# Antibody side-chain swaps against ribonuclease VapC

The target is the bacterial ribonuclease VapC: MNVVDSSGWLEYFADGPNAQFFAGAIEATDKLLVPAISVAEVFKRVLQQRSEDEALQAVALMRQGTMVELDFSLALHAAKLGHELKLPLADSIILATARAHDATLFTQDSDFEGIEGVQFISKQP

The starting antibody Fv, with each chain numbered sequentially: VH: EVQLVQSGAEVKKPGSSVKVSCKASGGTRINYAASWVRQAPGQGLEWMGGINSKKDIINYAQKFQGRVTITADESTSTAYMELSSLRSEDTAVYYCARLFNNDGGLAYWSWGQGTLVTVSS VL: NFMLTQPHSVSESPGKTVTISCTRSSGDIVYYFLYWYQQRPGSAPTTVIYRDRPGDSGVPDRFSGSIDSSSNSASLTISGLKTEDEADYYCQSSDDYVYYRVFGGGTKLTVL

A model of the two together, with the target as the first chain:
């Protein structure tokens, strides 16, 4: 099972230098878990940078994976994890979602560098 | 490949302190986490504490709280463990383990070769 | 606070399959990261499995890991057993507080 954070989704949609790294996880939709908070983050970012129509198209592609909601138990686990690893709240929810489902987290966000269960690639200059 | 090299074996008297170093080299990316584990003769592995120097996170096992100090120097890619008020039961092999991340690869723990600390009068 | 319980020893003949168990005393094992380490006499431990995946790239395909939530346990399975597999095997996991790590007591694998 695979989870991609917002940095990876945006890289993939932009066809950026690291898009290929994320393509394997995103395109294997039968193994793809999508935290609901990533939909909000991607929608907001694409809405800011482009248009609502493009933002809706992006999140429609994300829905090809299995959506994972933030329930009470996952929220408490994410808060503990974020506190201990000093992660922003959204990042802690994404990591907790990946761990709860035995999934690999794919990212280029340096906040995740050196965290267990993460496949991290550094951004290209 | 990341390689972990620890400082050499030490013989110490009871009541003294020991500081063991663990230098990472040879990789393209050095992560910021280190963990210290000891193994007394004929015994299993015992976690002592760990550090993530990028996030300024340090934790010690309750048994060693107050006697162990774990530090890291990112400029030299070296982690340190200092154990004070040594007793004969502190005779053990002391291992460092470091969480490293190759670019695009999954992060996992790698182990140093171990440092024998002998505490005898 | 939790414990990881392993059998003290297991043995099996070359070419056969052996399974080493690791039972978590509290907390659902599926929510915590779990490692398997191999330690040969006089050597440092090496990571052979993390969760259900190979640890280092040098780990043979005959090593596999699994989780059984019904018994709250993890298993290390070694198929095609070789004499070089004779070693001590440790499971290790964390509590909810990520940086507290607990080792199992270790299992001595004897090949015949």
């Amino acid at each position: 099972m695979n989870v991609v954070d917002s940095s990876g989704w945006l890289e993939y949609f932009a066809d950026g230098p690291n898009a290929q790294f994320f393509a394997g996880a995103i395109e294997a939709t039968d193994k793809l878990l999508v935290p609901a908070i990533s939909v909000a983050e991607v929608f907001k970012r694409v809405l800011q940078q482009r248009s609502e129509d493009e933002a809706l198209q992006a999140v429609a592609l994300m829905r090809q994976g299995t959506m994972v909601e933030l329930d009470f138990s996952l929220a408490l686990h994410a808060a503990k994890l974020g506190h201990e690893l000093k992660l922003p709240l959204a990042d802690s929810i994404i990591l907790a979602t990946a761990r709860a489902h035995d999934a690999t987290l794919f990212t280029q966000d340096s906040d995740f560098e050196g965290i267990e269960g993460v496949q991290f690639i550094s951004k290209q200059p | 490949e990341v390689q972990l090299v620890q400082s050499g074996a030490e013989v110490k008297k009871p009541g003294s302190s020991v500081k063991v170093s663990c230098k990472a080299s040879g990789g393209t990316r050095i992560n910021y986490a280190a963990s210290w584990v000891r193994q007394a003769p004929g015994q299993g592995l015992e976690w002592m504490g760990g550090i993530n120097s990028k996030k300024d996170i340090i934790n010690y096992a309750q048994k060693f709280q107050g006697r162990v100090t774990i530090t890291a120097d990112e400029s030299t890619s070296t982690a340190y463990m200092e154990l004070s008020s040594l007793r004969s039961e502190d005779t053990a092999v002391y291992y460092c383990a470091r969480l490293f991340n190759n670019d695009g690869g999954l992060a996992y723990w790698s182990w140093g070769q171990g440092t024998l600390v002998t505490v005898s009068s | 606070n939790f414990m990881l319980t392993q059998p003290h020893s297991v043995s099996e003949s070359p070419g056969k399959t052996v399974t080493i168990s690791c039972t978590r005393s509290s907390g659902d094992i599926v929510y915590y990261f779990l490692y398997w380490y191999q330690q040969r006499p006089g050597s440092a431990p090496t990571t052979v499995i993390y969760r259900d995946r190979p640890g280092d790239s040098g780990v043979p395909d005959r090593f596999s890991g699994s989780i059984d939530s019904s018994s709250n346990s993890a298993s290390l399975t070694i198929s095609g057993l070789k004499t070089e597999d004779e070693a001590d095997y440790y499971c290790q996991s964390s509590d909810d507080y990520v940086y507290y790590r607990v080792f199992g007591g270790g299992t001595k694998l004897t090949v015949l």

Every structure and binding effect described here is predicted by computation, and none has been measured.

## 1. What do heavy-chain K54Y and L106I do alongside light-chain R51Y?

Result: Predicted binding is far weaker, and the starting design remains the parent sequence.

In the parent sequence, heavy-chain Lys54 hydrogen-bonds to the backbone of target Ser110, and heavy-chain Leu106 lies against target Gly117, Val118 and Gln119. Light-chain Arg51 forms a salt bridge with target Asp102 and a hydrogen bond to the backbone of target Arg99. Tyrosine cannot supply that positive charge, which may contribute. However, the variant cannot be placed reliably on the target, and no swap can be blamed alone.

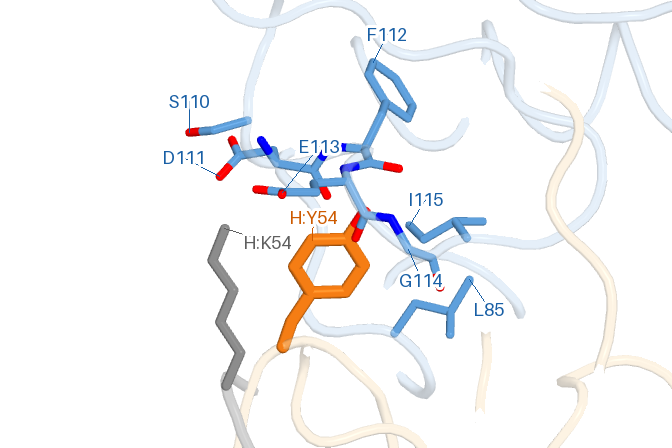
Heavy-chain K54Y is laid onto the parent's pose near target Ser110, Asp111 and Glu113, with the old side chain gray, the new one orange and target residues blue. These views use one predicted model apiece and draw its polar contacts as dashes; the text counts only contacts that most of the models share.

## 2. How does heavy-chain L99R fare?

Result: It scores below the parent sequence and is dropped.

Leu99, in the third heavy-chain loop, rests against target Gly114, Ile115 and Glu116. Arginine might seem a natural partner for the glutamate, but the variant has no dependable pose in which to look for that pairing. One possible reading is that this spot suits a compact nonpolar side chain better than a long charged one.

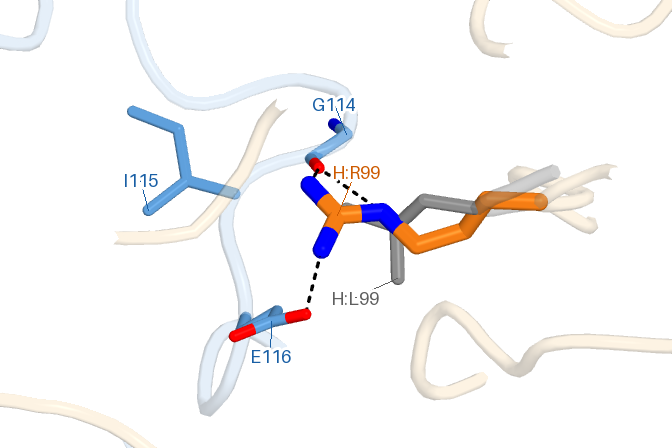
Heavy-chain L99R is shown with target Gly114, Ile115 and Glu116.

## 3. What happens with heavy-chain D56E plus light-chain R51D and R53K?

Result: The variant ranks lower, so the parent sequence stays.

Before the swaps, the backbone of heavy-chain Asp56 hydrogen-bonds to target Lys86. Light-chain Arg51 pairs with target Asp102, while light-chain Arg53 hydrogen-bonds to that residue's backbone and to target Thr104. R51D would set one negative charge beside another, a plausible cost, though the new pose is uncertain and the other swaps may also matter.

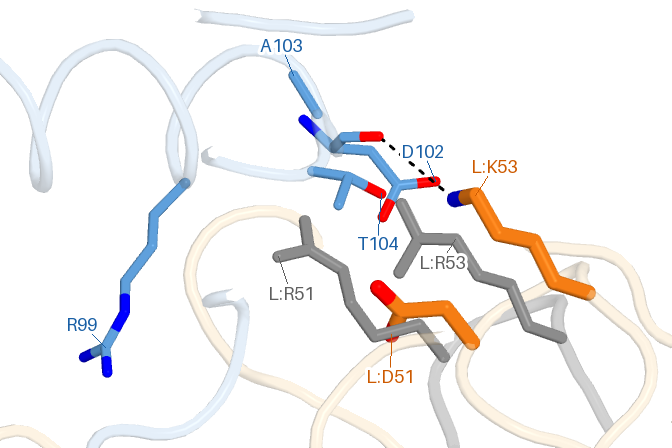
Light-chain R51D and R53K appear with target Arg99, Asp102 and Thr104.

## 4. What is the effect of heavy-chain R29F?

Result: Predicted binding is about the same, and the swap is not kept.

Heavy-chain Arg29 forms a salt bridge with target Glu113, leans on target Phe120 and hydrogen-bonds to target Ser122. Phenylalanine finds no lasting partner, and heavy-chain Ile57 also loses its packing against target Leu85. The contacts do not explain why this costs so little. Perhaps the arginine's bonds barely outweigh those it could make with water.

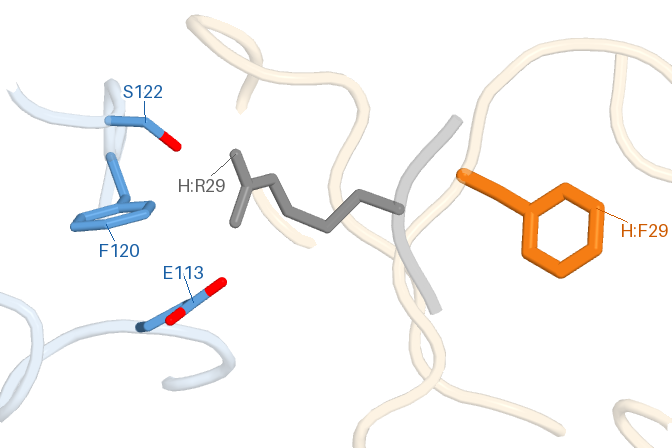
Heavy-chain R29F is drawn with target Glu113, Phe120 and Ser122.

## 5. How do light-chain V30R and D52S fare together?

Result: The pair scores above the parent sequence, and both swaps are carried forward.

Light-chain Asp52 sits close to target Asp102, where the like charges should repel. Neutral serine hydrogen-bonds to Asp102 instead. Light-chain Val30 only grazes target Arg99, whereas the longer arginine packs against target Ala100.

Nearby, light-chain Tyr50 gains contact with target Glu116 and Gly117, although light-chain Tyr35 loses its hydrogen bond to Glu116. Relief of repulsion is an appealing explanation, but this step cannot separate the two swaps.

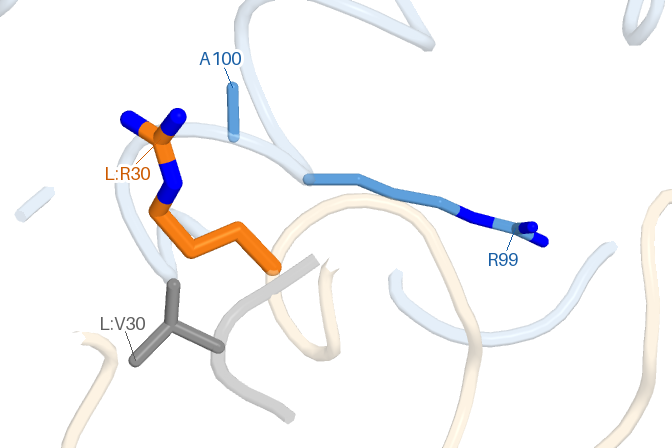
Light-chain V30R is shown beside target Arg99 and Ala100.

## 6. What comes of heavy-chain R29L, D103E and A107I?

Result: Predicted binding is weaker, and none of these swaps is kept.

Heavy-chain Ile107 makes much more contact than the alanine, packing against target Glu113, Ile115, Glu116 and Phe120. Yet heavy-chain Leu29 and Glu103 hold no steady contacts, giving up their predecessors' hydrogen bonds to target Ser122. Heavy-chain Gly104 also loses its backbone bonds to target Gln119 and Phe120. The added packing apparently fails to repay these losses.

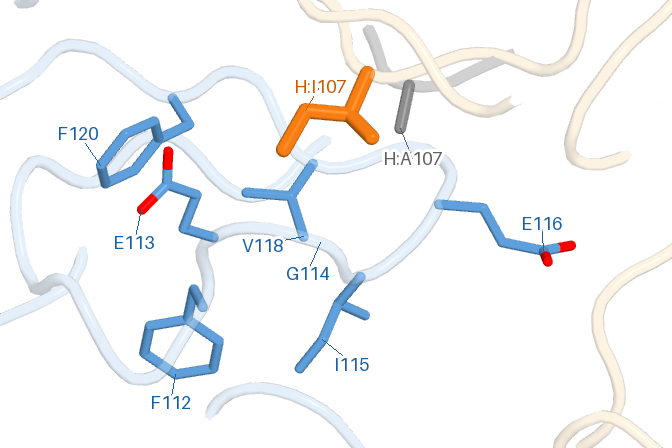
Heavy-chain A107I appears among target Glu113, Ile115, Glu116, Val118 and Phe120.

## 7. What does heavy-chain D103Y do with light-chain F33V and Y97S?

Result: This combination ranks higher and becomes the parent sequence.

Heavy-chain Tyr103 still packs against target Ile121 but lacks the aspartate's hydrogen bonds to target Ser122. Light-chain Val33 keeps the phenylalanine's contact with target Glu116, while light-chain Ser97 only brushes target Glu84, which the tyrosine rests against. Elsewhere, heavy-chain Tyr32 gains packing and a hydrogen bond with target Glu113.

The swapped residues gain no contacts themselves, so the cause is unclear. Smaller light-chain side chains may let the loops settle more comfortably.

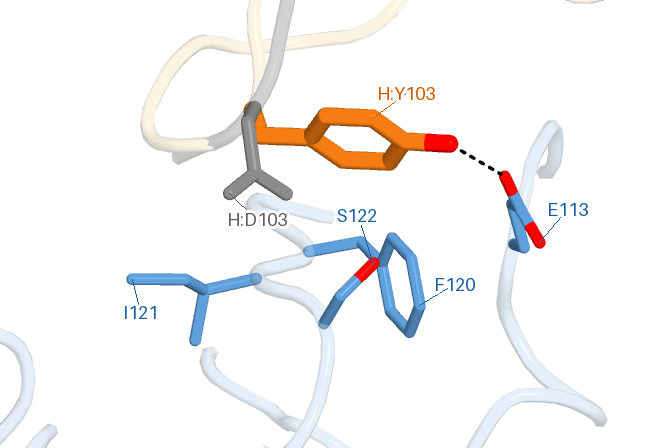
Heavy-chain D103Y is shown with target Glu113, Phe120, Ile121 and Ser122.

## 8. What is the effect of heavy-chain Y103D alone?

Result: Predicted binding is stronger, so Asp103 returns to the parent sequence.

Heavy-chain Asp103 packs against target Ile121 and Ser122 and hydrogen-bonds to both the side chain and backbone of that serine. Heavy-chain Arg29 regains its own bond to target Ser122. A short carboxylate seems better suited to these hydrogen-bond donors than a bulky ring.

This also clarifies step 7. Its gain evidently comes from light-chain F33V, Y97S or both, with the heavy-chain tyrosine carried along at a cost.

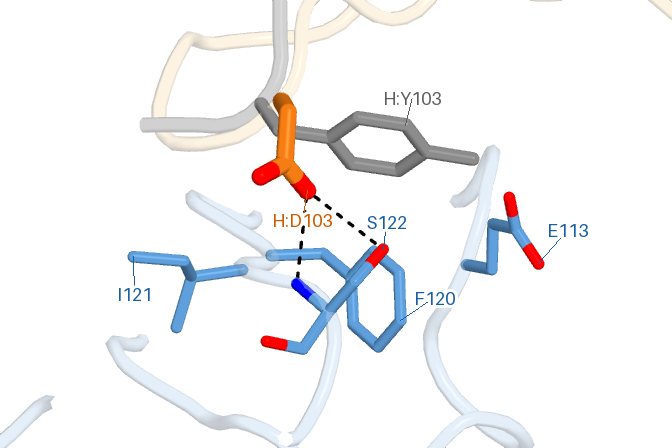
Heavy-chain Y103D is shown with target Glu113, Phe120, Ile121 and Ser122.

## 9. How does heavy-chain G104P compare?

Result: It scores about level with the parent sequence, which is retained.

Heavy-chain Gly104 uses its backbone to hydrogen-bond with target Gln119 and Phe120. Proline, which has no backbone NH, loses those bonds and instead sets its ring against target Phe21 and Ile121. Neighboring heavy-chain Gly105 takes over the backbone pairing with Phe120, while heavy-chain Lys54 loses a salt bridge to target Glu113. The gains and losses appear to cancel.

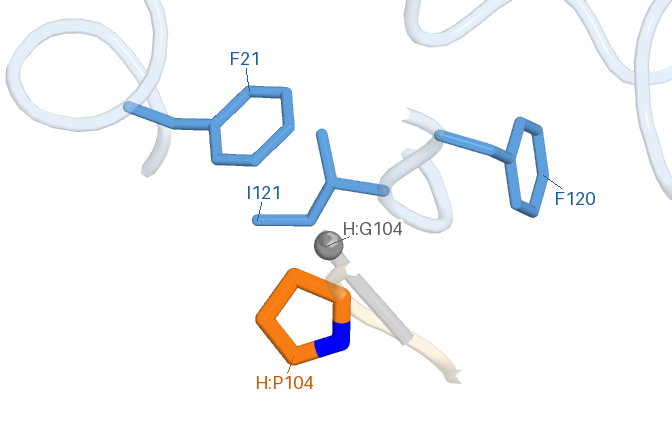
Heavy-chain G104P is drawn with target Phe21, Phe120 and Ile121.

## 10. What happens with heavy-chain K54T and light-chain Y50K?

Result: The variant ranks far lower and is set aside.

In the parent sequence, heavy-chain Lys54 pairs with target Glu113, and light-chain Tyr50, a framework residue, lies against target Glu116 and Gly117. Neither replacement keeps a stable contact, and the antibody adopts a different pose. Threonine lacks lysine's reach and charge, and lysine lacks tyrosine's flat packing surface. Either loss could underlie the shift.

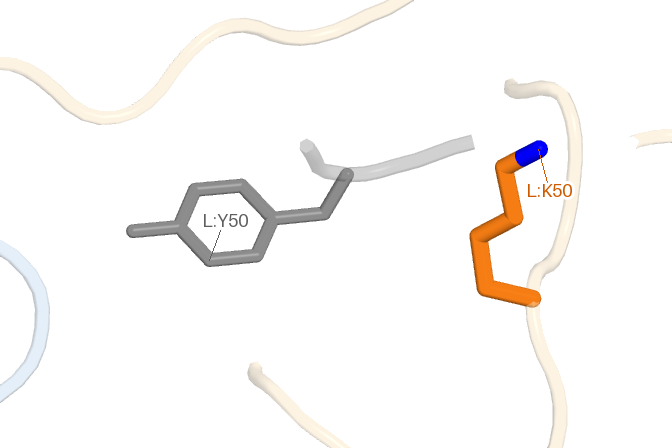
Light-chain Y50K is shown with the parent laid onto the new pose and no target residue near enough to draw.

## 11. What does heavy-chain N101L do?

Result: Predicted binding is weaker, so the asparagine stays.

Both side chains make only glancing contact around target Gly114 and Phe120. The larger changes lie elsewhere: heavy-chain Asp103 loses its packing against target Ile121 and its bond to the backbone of target Ser122, and heavy-chain Arg29 lets go of that serine too. Heavy-chain Asn101 may therefore help shape the loop that presents Asp103.

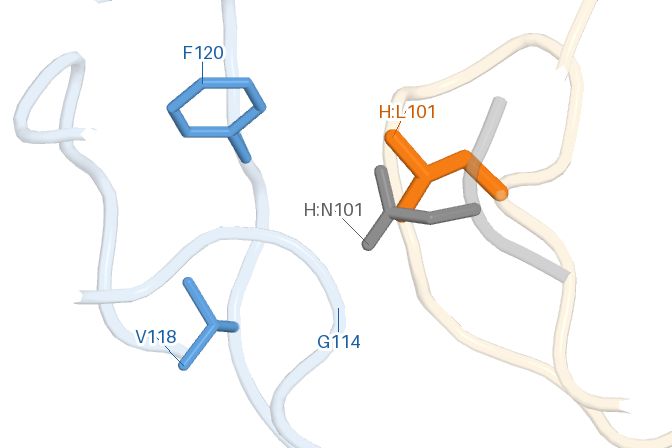
Heavy-chain N101L appears with target Gly114, Val118 and Phe120.

## 12. How do heavy-chain G104V and G105H fare with light-chain S52N?

Result: Together they score below the parent sequence and are dropped.

Heavy-chain Val104 keeps the backbone bond to target Gln119 but loses the one to target Phe120. Heavy-chain His105 only skims the target and does not take over that bond as glycine does in step 9. Light-chain Asn52 touches target Asp102 without serine's hydrogen bond, and some heavy-chain bonds to target Ser122 disappear. Replacing both glycines may restrict the loop's shape, though the light-chain swap could contribute.

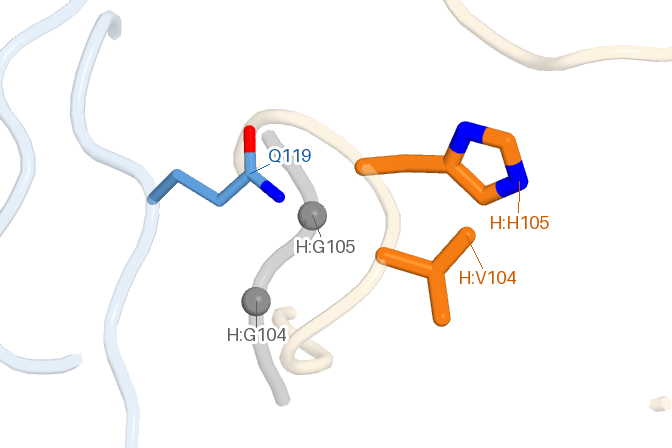
Heavy-chain G104V and G105H are shown near target Gln119, with the parent laid onto the new pose.

## 13. What comes of heavy-chain I57D and light-chain Y35K?

Result: Predicted binding is much weaker, leaving the parent sequence unchanged.

Light-chain Tyr35 packs against target Glu116 and, in this parent sequence, hydrogen-bonds to it. Lysine makes a salt bridge there, which looks attractive, but heavy-chain Leu99 loses its contact with the same glutamate. Heavy-chain position 57 remains at the fringe, where aspartate brings a negative charge near target Glu84 and Lys86. The cost of stripping water from the new charges may exceed what the salt bridge returns.

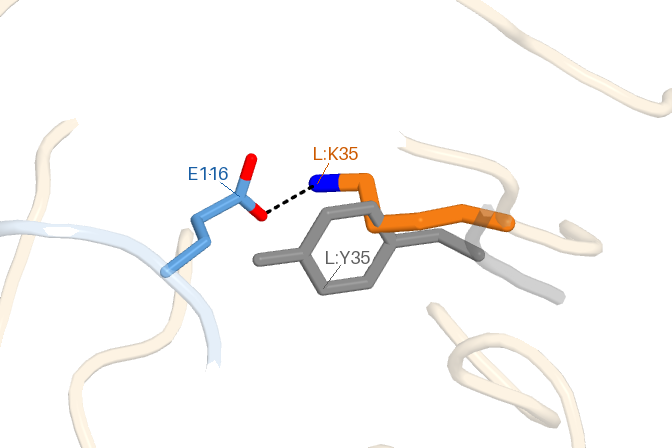
Light-chain Y35K is drawn beside target Glu116.

## 14. What does heavy-chain L106N do with light-chain Y31H and Y35K?

Result: The variant scores far below the parent sequence and is not kept.

Heavy-chain Asn106 trades leucine's packing along target Gly117, Val118 and Gln119 for a hydrogen bond to Gln119. Light-chain His31 still meets target His77 but loses tyrosine's hydrogen bond to target Ser73 and its contact with target Ala100. Light-chain Lys35 again pairs with target Glu116, and heavy-chain Leu99 again loses its hold there. That repetition casts suspicion on Y35K, although it is never tested alone.

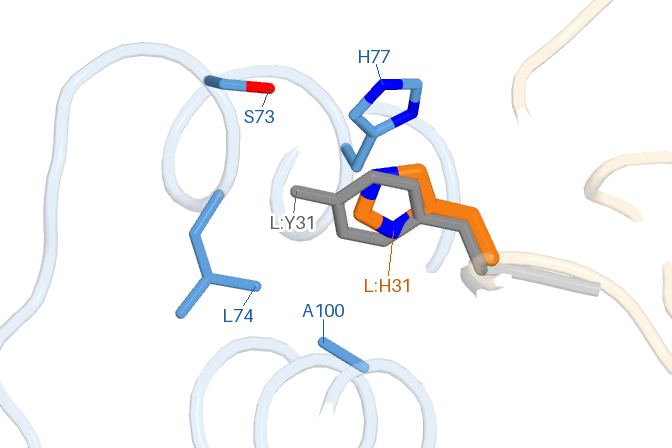
Light-chain Y31H appears with target Ser73, Leu74, His77 and Ala100.

## The best design and what VapC wants

The design from step 8 is the best overall and ranks far higher than the start. It carries light-chain V30R, F33V, D52S and Y97S, with the heavy chain unchanged.

Its sequence is: VH: EVQLVQSGAEVKKPGSSVKVSCKASGGTRINYAASWVRQAPGQGLEWMGGINSKKDIINYAQKFQGRVTITADESTSTAYMELSSLRSEDTAVYYCARLFNNDGGLAYWSWGQGTLVTVSS VL: NFMLTQPHSVSESPGKTVTISCTRSSGDIRYYVLYWYQQRPGSAPTTVIYRSRPGDSGVPDRFSGSIDSSSNSASLTISGLKTEDEADYYCQSSDDSVYYRVFGGGTKLTVL

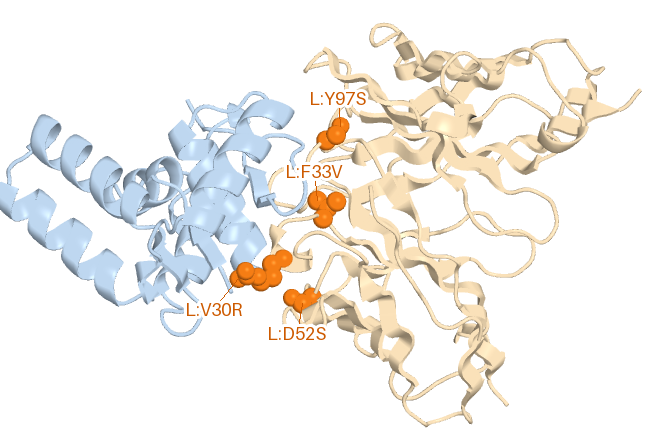
The whole final complex shows the target in pale blue and the binder in pale orange, with side chains that differ from the start as orange spheres.

The predictions favor a heavy-chain loop that follows the target from Glu116 to Ser122. It uses nonpolar Leu99 and Leu106 for packing, Gly104 for backbone hydrogen bonds and Asp103 to engage target Ser122. Single swaps support heavy-chain Leu99, Asn101 and Asp103 most directly. Heavy-chain position 29 tolerates phenylalanine, and position 104 tolerates proline beside Gly105.

On the light chain, the favored design surrounds target Glu116 with Val33, Tyr35 and Tyr50, while light-chain Arg101 supplies the opposite charge. Target Asp102 is met by positive Arg51 and neutral Ser52 of the light chain. Light-chain Arg30 and Tyr31 cover target Ala100. Further salt bridges join light-chain Asp96 to target Lys80 and heavy-chain Lys54 to target Glu113.

The predictions argue against acidic side chains beside target Asp102, and against replacing the leucine or tyrosines around target Glu116 with positive residues, although much of that evidence comes from combined swaps. A new salt bridge or extra packing does not ensure stronger predicted binding when neighboring contacts are lost along the way.